# Nanobody design against a Deltaproteobacteria AB hydrolase-1 domain protein

The target is an AB hydrolase-1 domain-containing protein from a Deltaproteobacteria bacterium: MPDKKMMLLHGLGVDHRMWNFTRQRLVSEAEIFAPDLPGFGFKEPFGELSSVSVETYADHVAEQIRSTGAESVALAGYSFGGTIALLTALRHPELVSSLALVCTSACWYSGREFTRPLLRAPFSNIGMLFLGVGMRWALTRYIKGKRNREVMLDMMKRADRRTEVHILNLLGDLDLRPRLTELKVPVTVIAGGRDLIAKPRHQLEFAKGIKNVDLHLEPALDHYYCVSEPRLLASRLENFLER

The starting nanobody, numbered sequentially rather than by an antibody scheme: QVQLQESGGGLVQAGGSLTLSCAVSGLTPDILTLGWFRQAPGKEREFVAAIALLIGKTYYTDSVKGRFTISRDNAKNTVFLQMNSLKPEDTAVYYCAASNFLSNMRPYRPSDFNYWGQGTQVTVSS

Structure prediction before any mutation:
Amino acid sequence: MPDKKMMLLHGLGVDHRMWNFTRQRLVSEAEIFAPDLPGFGFKEPFGELSSVSVETYADHVAEQIRSTGAESVALAGYSFGGTIALLTALRHPELVSSLALVCTSACWYSGREFTRPLLRAPFSNIGMLFLGVGMRWALTRYIKGKRNREVMLDMMKRADRRTEVHILNLLGDLDLRPRLTELKVPVTVIAGGRDLIAKPRHQLEFAKGIKNVDLHLEPALDHYYCVSEPRLLASRLENFLER
Amino acid sequence: QVQLQESGGGLVQAGGSLTLSCAVSGLTPDILTLGWFRQAPGKEREFVAAIALLIGKTYYTDSVKGRFTISRDNAKNTVFLQMNSLKPEDTAVYYCAASNFLSNMRPYRPSDFNYWGQGTQVTVSS
């Protein structure tokens, strides 16, 4: 096997540590990179948020890929990080040899267009409150042990709230579905059948638009797949690396 | 719980045609793919054809392309395999199957499917 490098992008409100349980179960020889995105974890936010776009994040990820020294990486993204991984593959196709889209969407408002204003100011603050409740619910439901729960809470504390609200505003205007046909690399979609945020319909939109796609839809799993079934997620990522 | 029941198998002469049916009950929204596999005596189960339910795309193994057609009657939850220009090597037990997995580029494998029917025998005489 050629030397393989995989980059893992975290979701909104968390950081690279969301991957900890999954990474422990990977058996591949691939070198793993899990950067913090600006505004999350240990990474400072971008300076002027009004100039920050989803492309700003995709170009930042491209710079992170180049800093690995690899010509290209297998790129995986979770939730918000999945949308950024998708856009990175569209904008910088030479840097991405394969793409994994985990619990994510090309258009977060698809199938619920009347709720689109809730992604925008002033209602995006309310949207963040609901997402925060969901993360705290998942913390108590799926994460065992006080230390592990403290890490999850620390990730949520470190997230820059202004950055989070700004990202929701950006996602309210974003529709990447028309660009899915541009993807030439193997794509693996990994999602939960009970995911109320990245709904099954969003996964079928990937399957309709992407030329080379494998889709795994787990009937009992929700948006918190990375903490509820890290062994299964690792297994799906192993298969992804072999494509 | 998804349940699958095949029908329509039988004996047919080479060059003939046969239509298999699969009655599907208990279909859940996470089921993405319905398909047909076959197993000849002493051989491993092999992929024949599949249909992706909500996007309508069909997939075939190379040896049956142009001869077999998979289709679906959404109203009756029935999947069909129309088999034309049958050859003796098409003789096998044919299985209907369902999966929460979808691929649009690679041949399906038995391990990709979660639910199976009991099979129906197709015998093609020379």

All structures and effects on binding described here were predicted by a model, not measured in a lab.

## CDR1 and the middle of CDR3

The first trial changed the binder's Leu32 to Ile and Ser103 to His, for a predicted loss. In the parent, the best design at that point, Leu32 lay against target Leu215 and Leu217, while Ser103 hydrogen-bonded to target Asp214. The variant could not be placed reliably on the target. Either the earlier branching of Ile or the bulk of His could have disturbed the fit.

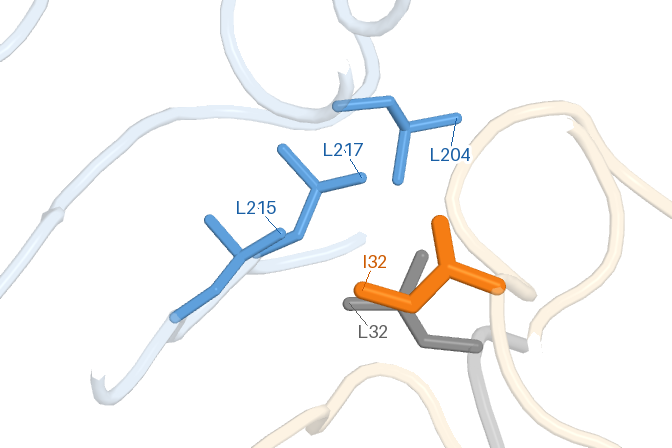
Leu32 to Ile near target Leu204, Leu215 and Leu217, with the old side chain gray, the new one orange and target residues blue. These views use one predicted model apiece and draw its polar contacts as dashes; some don't hold up in repeat predictions, and the text doesn't count them.

Asp30 to Glu with Ser103 to Thr left predicted binding about level, so the parent stayed. Glu30 rested on target Leu217 and Pro219 as Asp had, and Thr103 kept the hydrogen bond to Asp214. Both changes preserved the original chemistry, an acid in one place and a hydroxyl in the other.

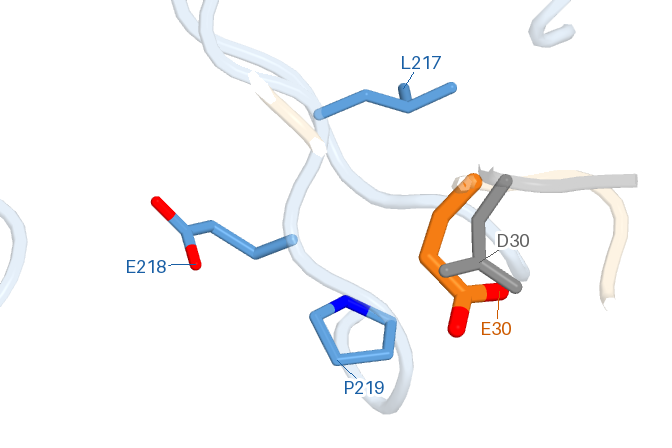
Asp30 to Glu beside target Leu217, Glu218 and Pro219.

Leu102 to Val, in CDR3, was expected to give a weaker binder. Leu102 had paired its backbone with target Leu215, in a strand, and touched Ala207 in a helix. No dependable pose emerged with Val, which may be too short to fill the space between the two.

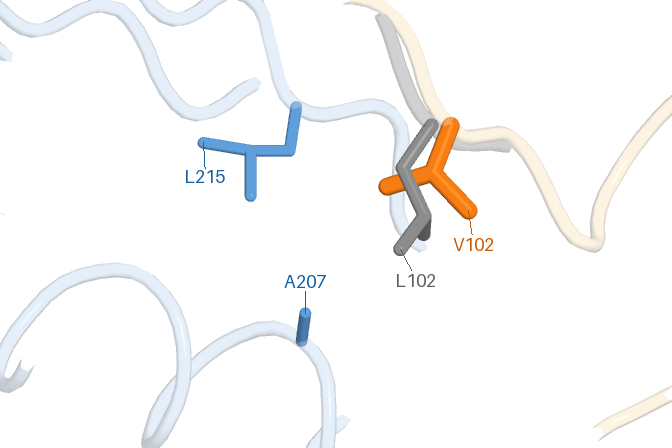
Leu102 to Val with target Ala207 and Leu215.

Changing Asp30 to Lys brought a large predicted loss. The contacts with target Leu217 and Pro219 gave way to an uncertain binding mode. Since the fairly long Glu had been tolerated, the positive charge seems a likelier cause than length.

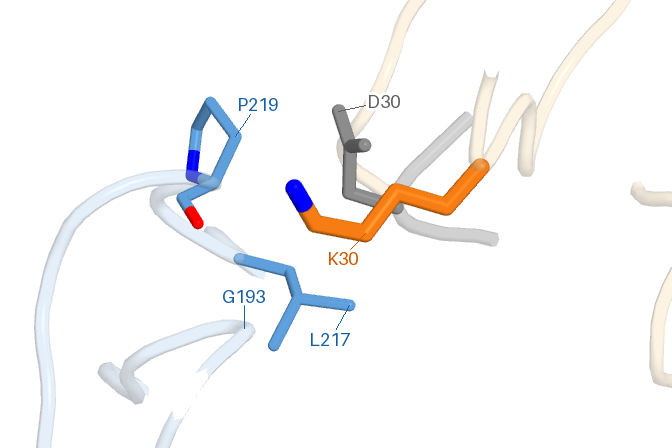
Asp30 to Lys, overlaid on the parent's pose, near target Gly193, Leu217 and Pro219.

Next came Phe101 to Ile and Arg106 to Lys, and this variant was expected to be a much weaker binder. Phe101 had covered target Asp214, Leu215 and His216, and Arg106 had formed a salt bridge with Asp214. The model found no convincing complex. Ile lacks the flat ring, and Lys offers fewer ways to hydrogen-bond than Arg, so either could have been responsible.

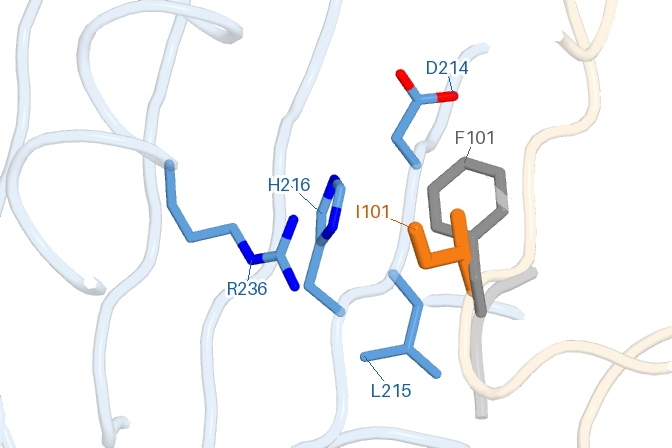
Phe101 to Ile near target Asp214, Leu215, His216 and Arg236.

Asp30 to Ser produced a predicted gain, and this design became the parent. Ser30 touched the same target residues, Leu217 and Pro219, so the contacts alone did not explain it. Plausibly, a small neutral side chain costs less than a charged one to strip of water against this nonpolar patch.

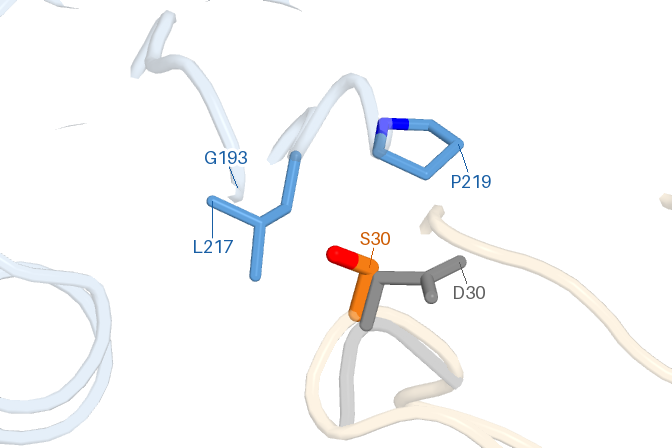
Asp30 to Ser beside target Gly193, Leu217 and Pro219.

## The loops facing target Leu204 and His216

Leu54 to Phe in CDR2, together with Phe101 to Thr, made little predicted difference and was not kept. Phe54 sat on target Leu204 just as Leu had. Phe101, which in this parent touched target Asp214 and His216, was replaced by a Thr that lost Asp214 but both touched and hydrogen-bonded to His216. That bond may have made up for the missing ring, although Phe54 could also have compensated.

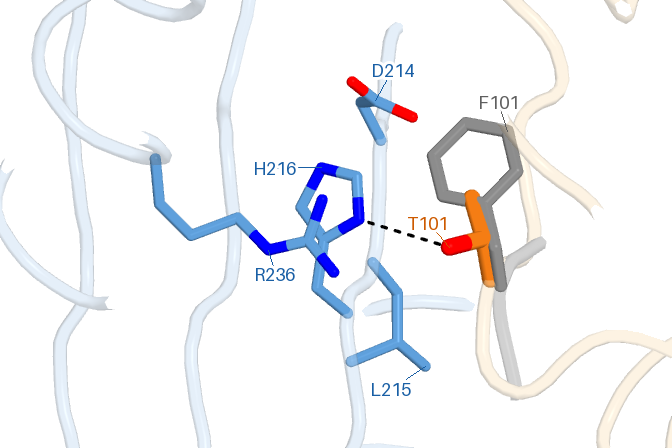
Phe101 to Thr near target Asp214, Leu215, His216 and Arg236.

With Ser30 to Thr and Phe101 to Asp, the predicted loss was large. Ser30 had met target Leu217 and Pro219, and Phe101 had met Asp214 and His216, but the variant's placement was unreliable. An acid close to target Asp214 could be repelled, though a contribution from Thr30 could not be excluded.

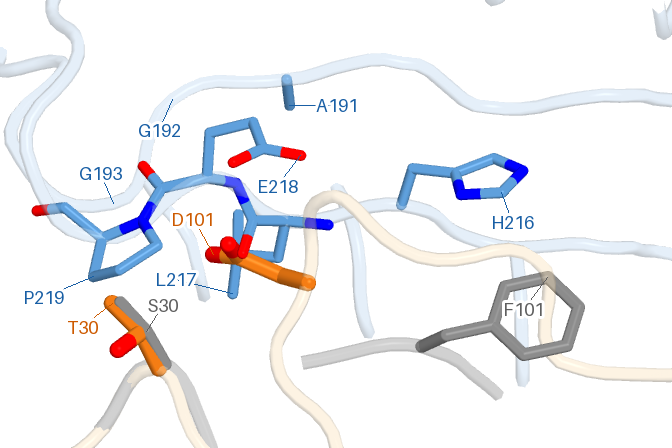
Ser30 to Thr and Phe101 to Asp, overlaid on the parent's pose, near target Gly193, His216, Leu217 and Pro219.

A variant combining Ser30 to Ile and Phe101 to Leu was expected to be a far weaker binder. Ile30 kept target Leu217 and Pro219 and added Gly193, and the binder's Leu102 regained a contact with Ala207 that the parent lacked. Leu101 held only His216. It offered neither a ring nor a hydroxyl, while the branched Ile30 may have crowded its site. Whichever mattered, the added contacts did not bring a better prediction.

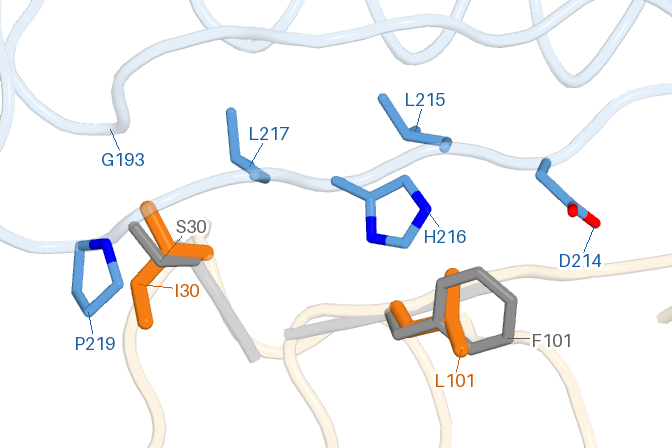
Ser30 to Ile and Phe101 to Leu with target Gly193, Asp214, His216, Leu217 and Pro219.

## CDR3 along the target strand

Leu102 to Ser plus Ser103 to Lys gave a steep predicted loss. In the parent, these positions supplied the backbone bond to target Leu215 and the hydrogen bond to Asp214. The variant had no trustworthy pose, even though Lys could in principle pair with the acid. Losing the nonpolar bulk at 102 or the compact hydroxyl at 103 may have unsettled the loop.

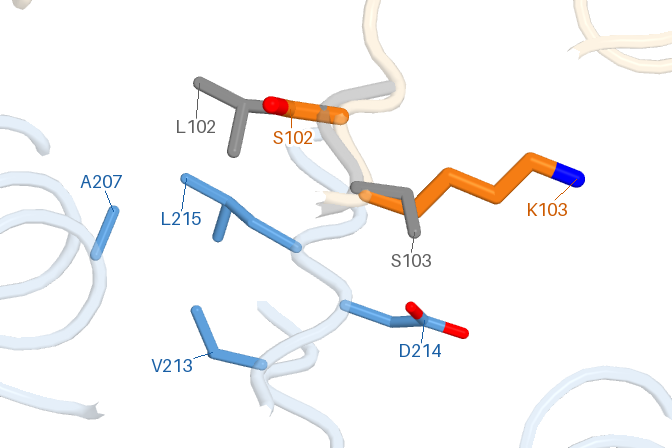
Leu102 to Ser and Ser103 to Lys near target Ala207, Val213, Asp214 and Leu215.

Asn100 to Tyr and Met105 to Tyr yielded what was expected to be a stronger binder, and both were carried forward. Tyr100 kept the backbone pairing with target Leu217, gave up Asn's side-chain hydrogen bond to it, and leaned on Pro219 instead of Leu217. Met105 had touched target Pro186, Asn212, Val213, Asp214 and Arg243, whereas Tyr105 touched only Asn212. Leu102 also recovered its contact with Ala207. Aromatic rings often stack well on proline, which might explain the gain, but neither Tyr was tested alone.

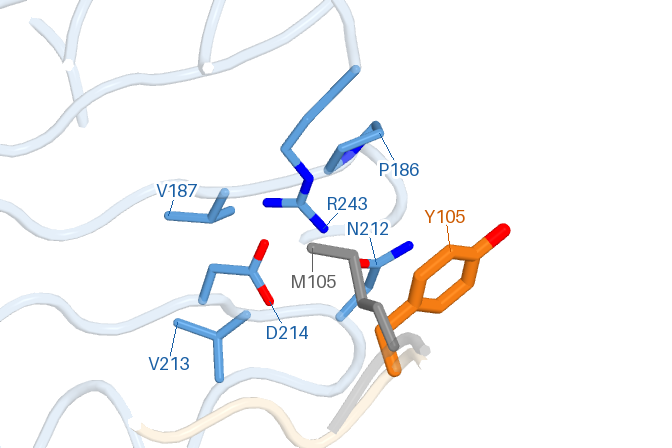
Met105 to Tyr among target Pro186, Asn212, Val213, Asp214 and Arg243.

Changing Phe101 to Lys and Tyr105 to Val led to a large predicted loss. Lys101 touched target His216 but no longer Asp214, so its charge earned no salt bridge. Val105 still met Asn212, and the binder's Asn104 stopped packing against Val213. Removing both rings may have loosened the loop's fit along the strand.

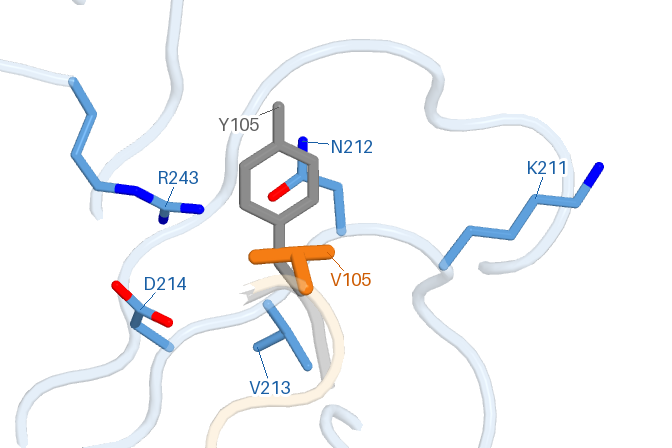
Tyr105 to Val near target Lys211, Asn212, Val213, Asp214 and Arg243.

## Contacts at either end of the strand

Ser30 to Met left predicted binding essentially unchanged, and Ser stayed. In this parent Ser30 touched only target Pro219, while Met also reached Gly193 and Leu217. The site evidently had room for a long, flexible, neutral side chain, without rewarding the extra surface.

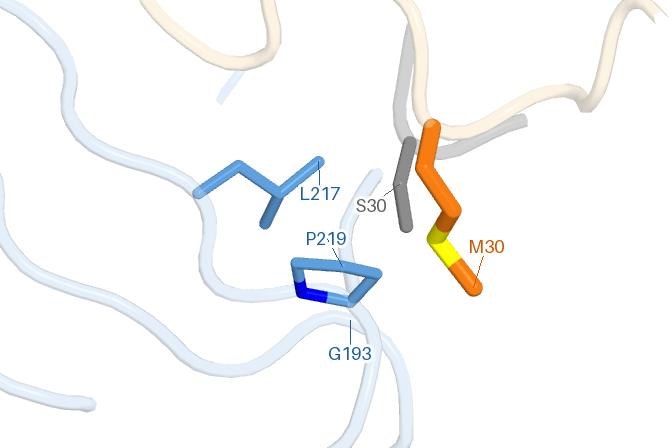
Ser30 to Met beside target Gly193, Leu217 and Pro219.

Asn104 to Leu with Tyr105 to Phe was expected to be a weaker binder. Asn104 had hydrogen-bonded through its side chain to the backbone of target Ile210, Lys211 and Val213. Leu kept only the backbone pairing and packing with Val213. Phe105 spread from Asn212 onto Val213, Asp214 and Arg243, and Leu102 traded its packing on Ala207 for Leu215. The lost amide bonds seem the likeliest cause, though the two changes were not separated.

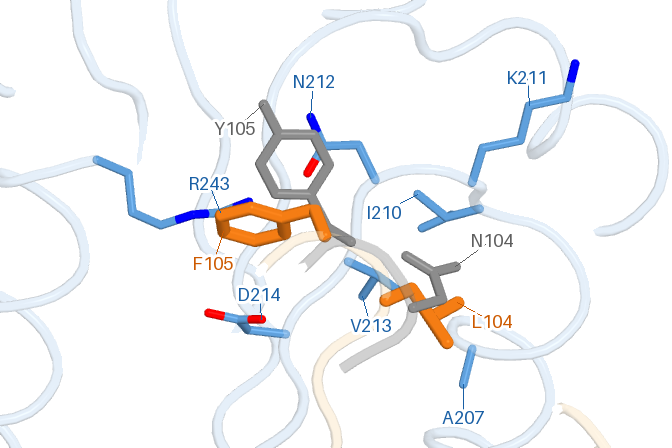
Asn104 to Leu and Tyr105 to Phe near target Ile210, Lys211, Asn212, Val213, Asp214 and Arg243.

## What this target wants

The best design carried Asp30 to Ser, Asn100 to Tyr and Met105 to Tyr, with a confidently modelled interface and a large predicted gain over the start.

Its sequence: QVQLQESGGGLVQAGGSLTLSCAVSGLTPSILTLGWFRQAPGKEREFVAAIALLIGKTYYTDSVKGRFTISRDNAKNTVFLQMNSLKPEDTAVYYCAASYFLSNYRPYRPSDFNYWGQGTQVTVSS

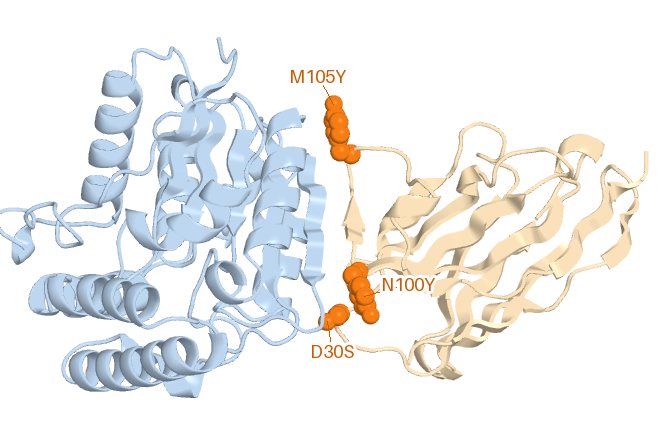
The final complex, with the target pale blue, the binder pale orange and the side chains that differ from the start as orange spheres.

The predictions favor a CDR3 running along the target strand, with the backbones of binder positions 100, 102 and 104 paired to target Leu217, Leu215 and Val213. On that frame, they favor Leu at 102 toward Ala207, a small hydroxyl at 103 for Asp214, and Asn at 104 for the backbone around Ile210 to Val213. Tyr at 100 and 105, against Pro219 and Asn212, was favored as a pair. Position 101 suited Phe over Asp214 and His216, with Thr a possible alternative.

Outside CDR3, the predictions favor a neutral Ser at 30, with Met tolerated. The best design also kept nonpolar contacts from Leu32 to target Leu215 and Leu217, and from Leu54 to Leu204.

The clearest things to avoid are Lys at 30 and Val at 102. Charged or purely aliphatic residues at 101, bulky ones at 103 and Leu at 104 also look unfavorable, although each was seen only alongside another change.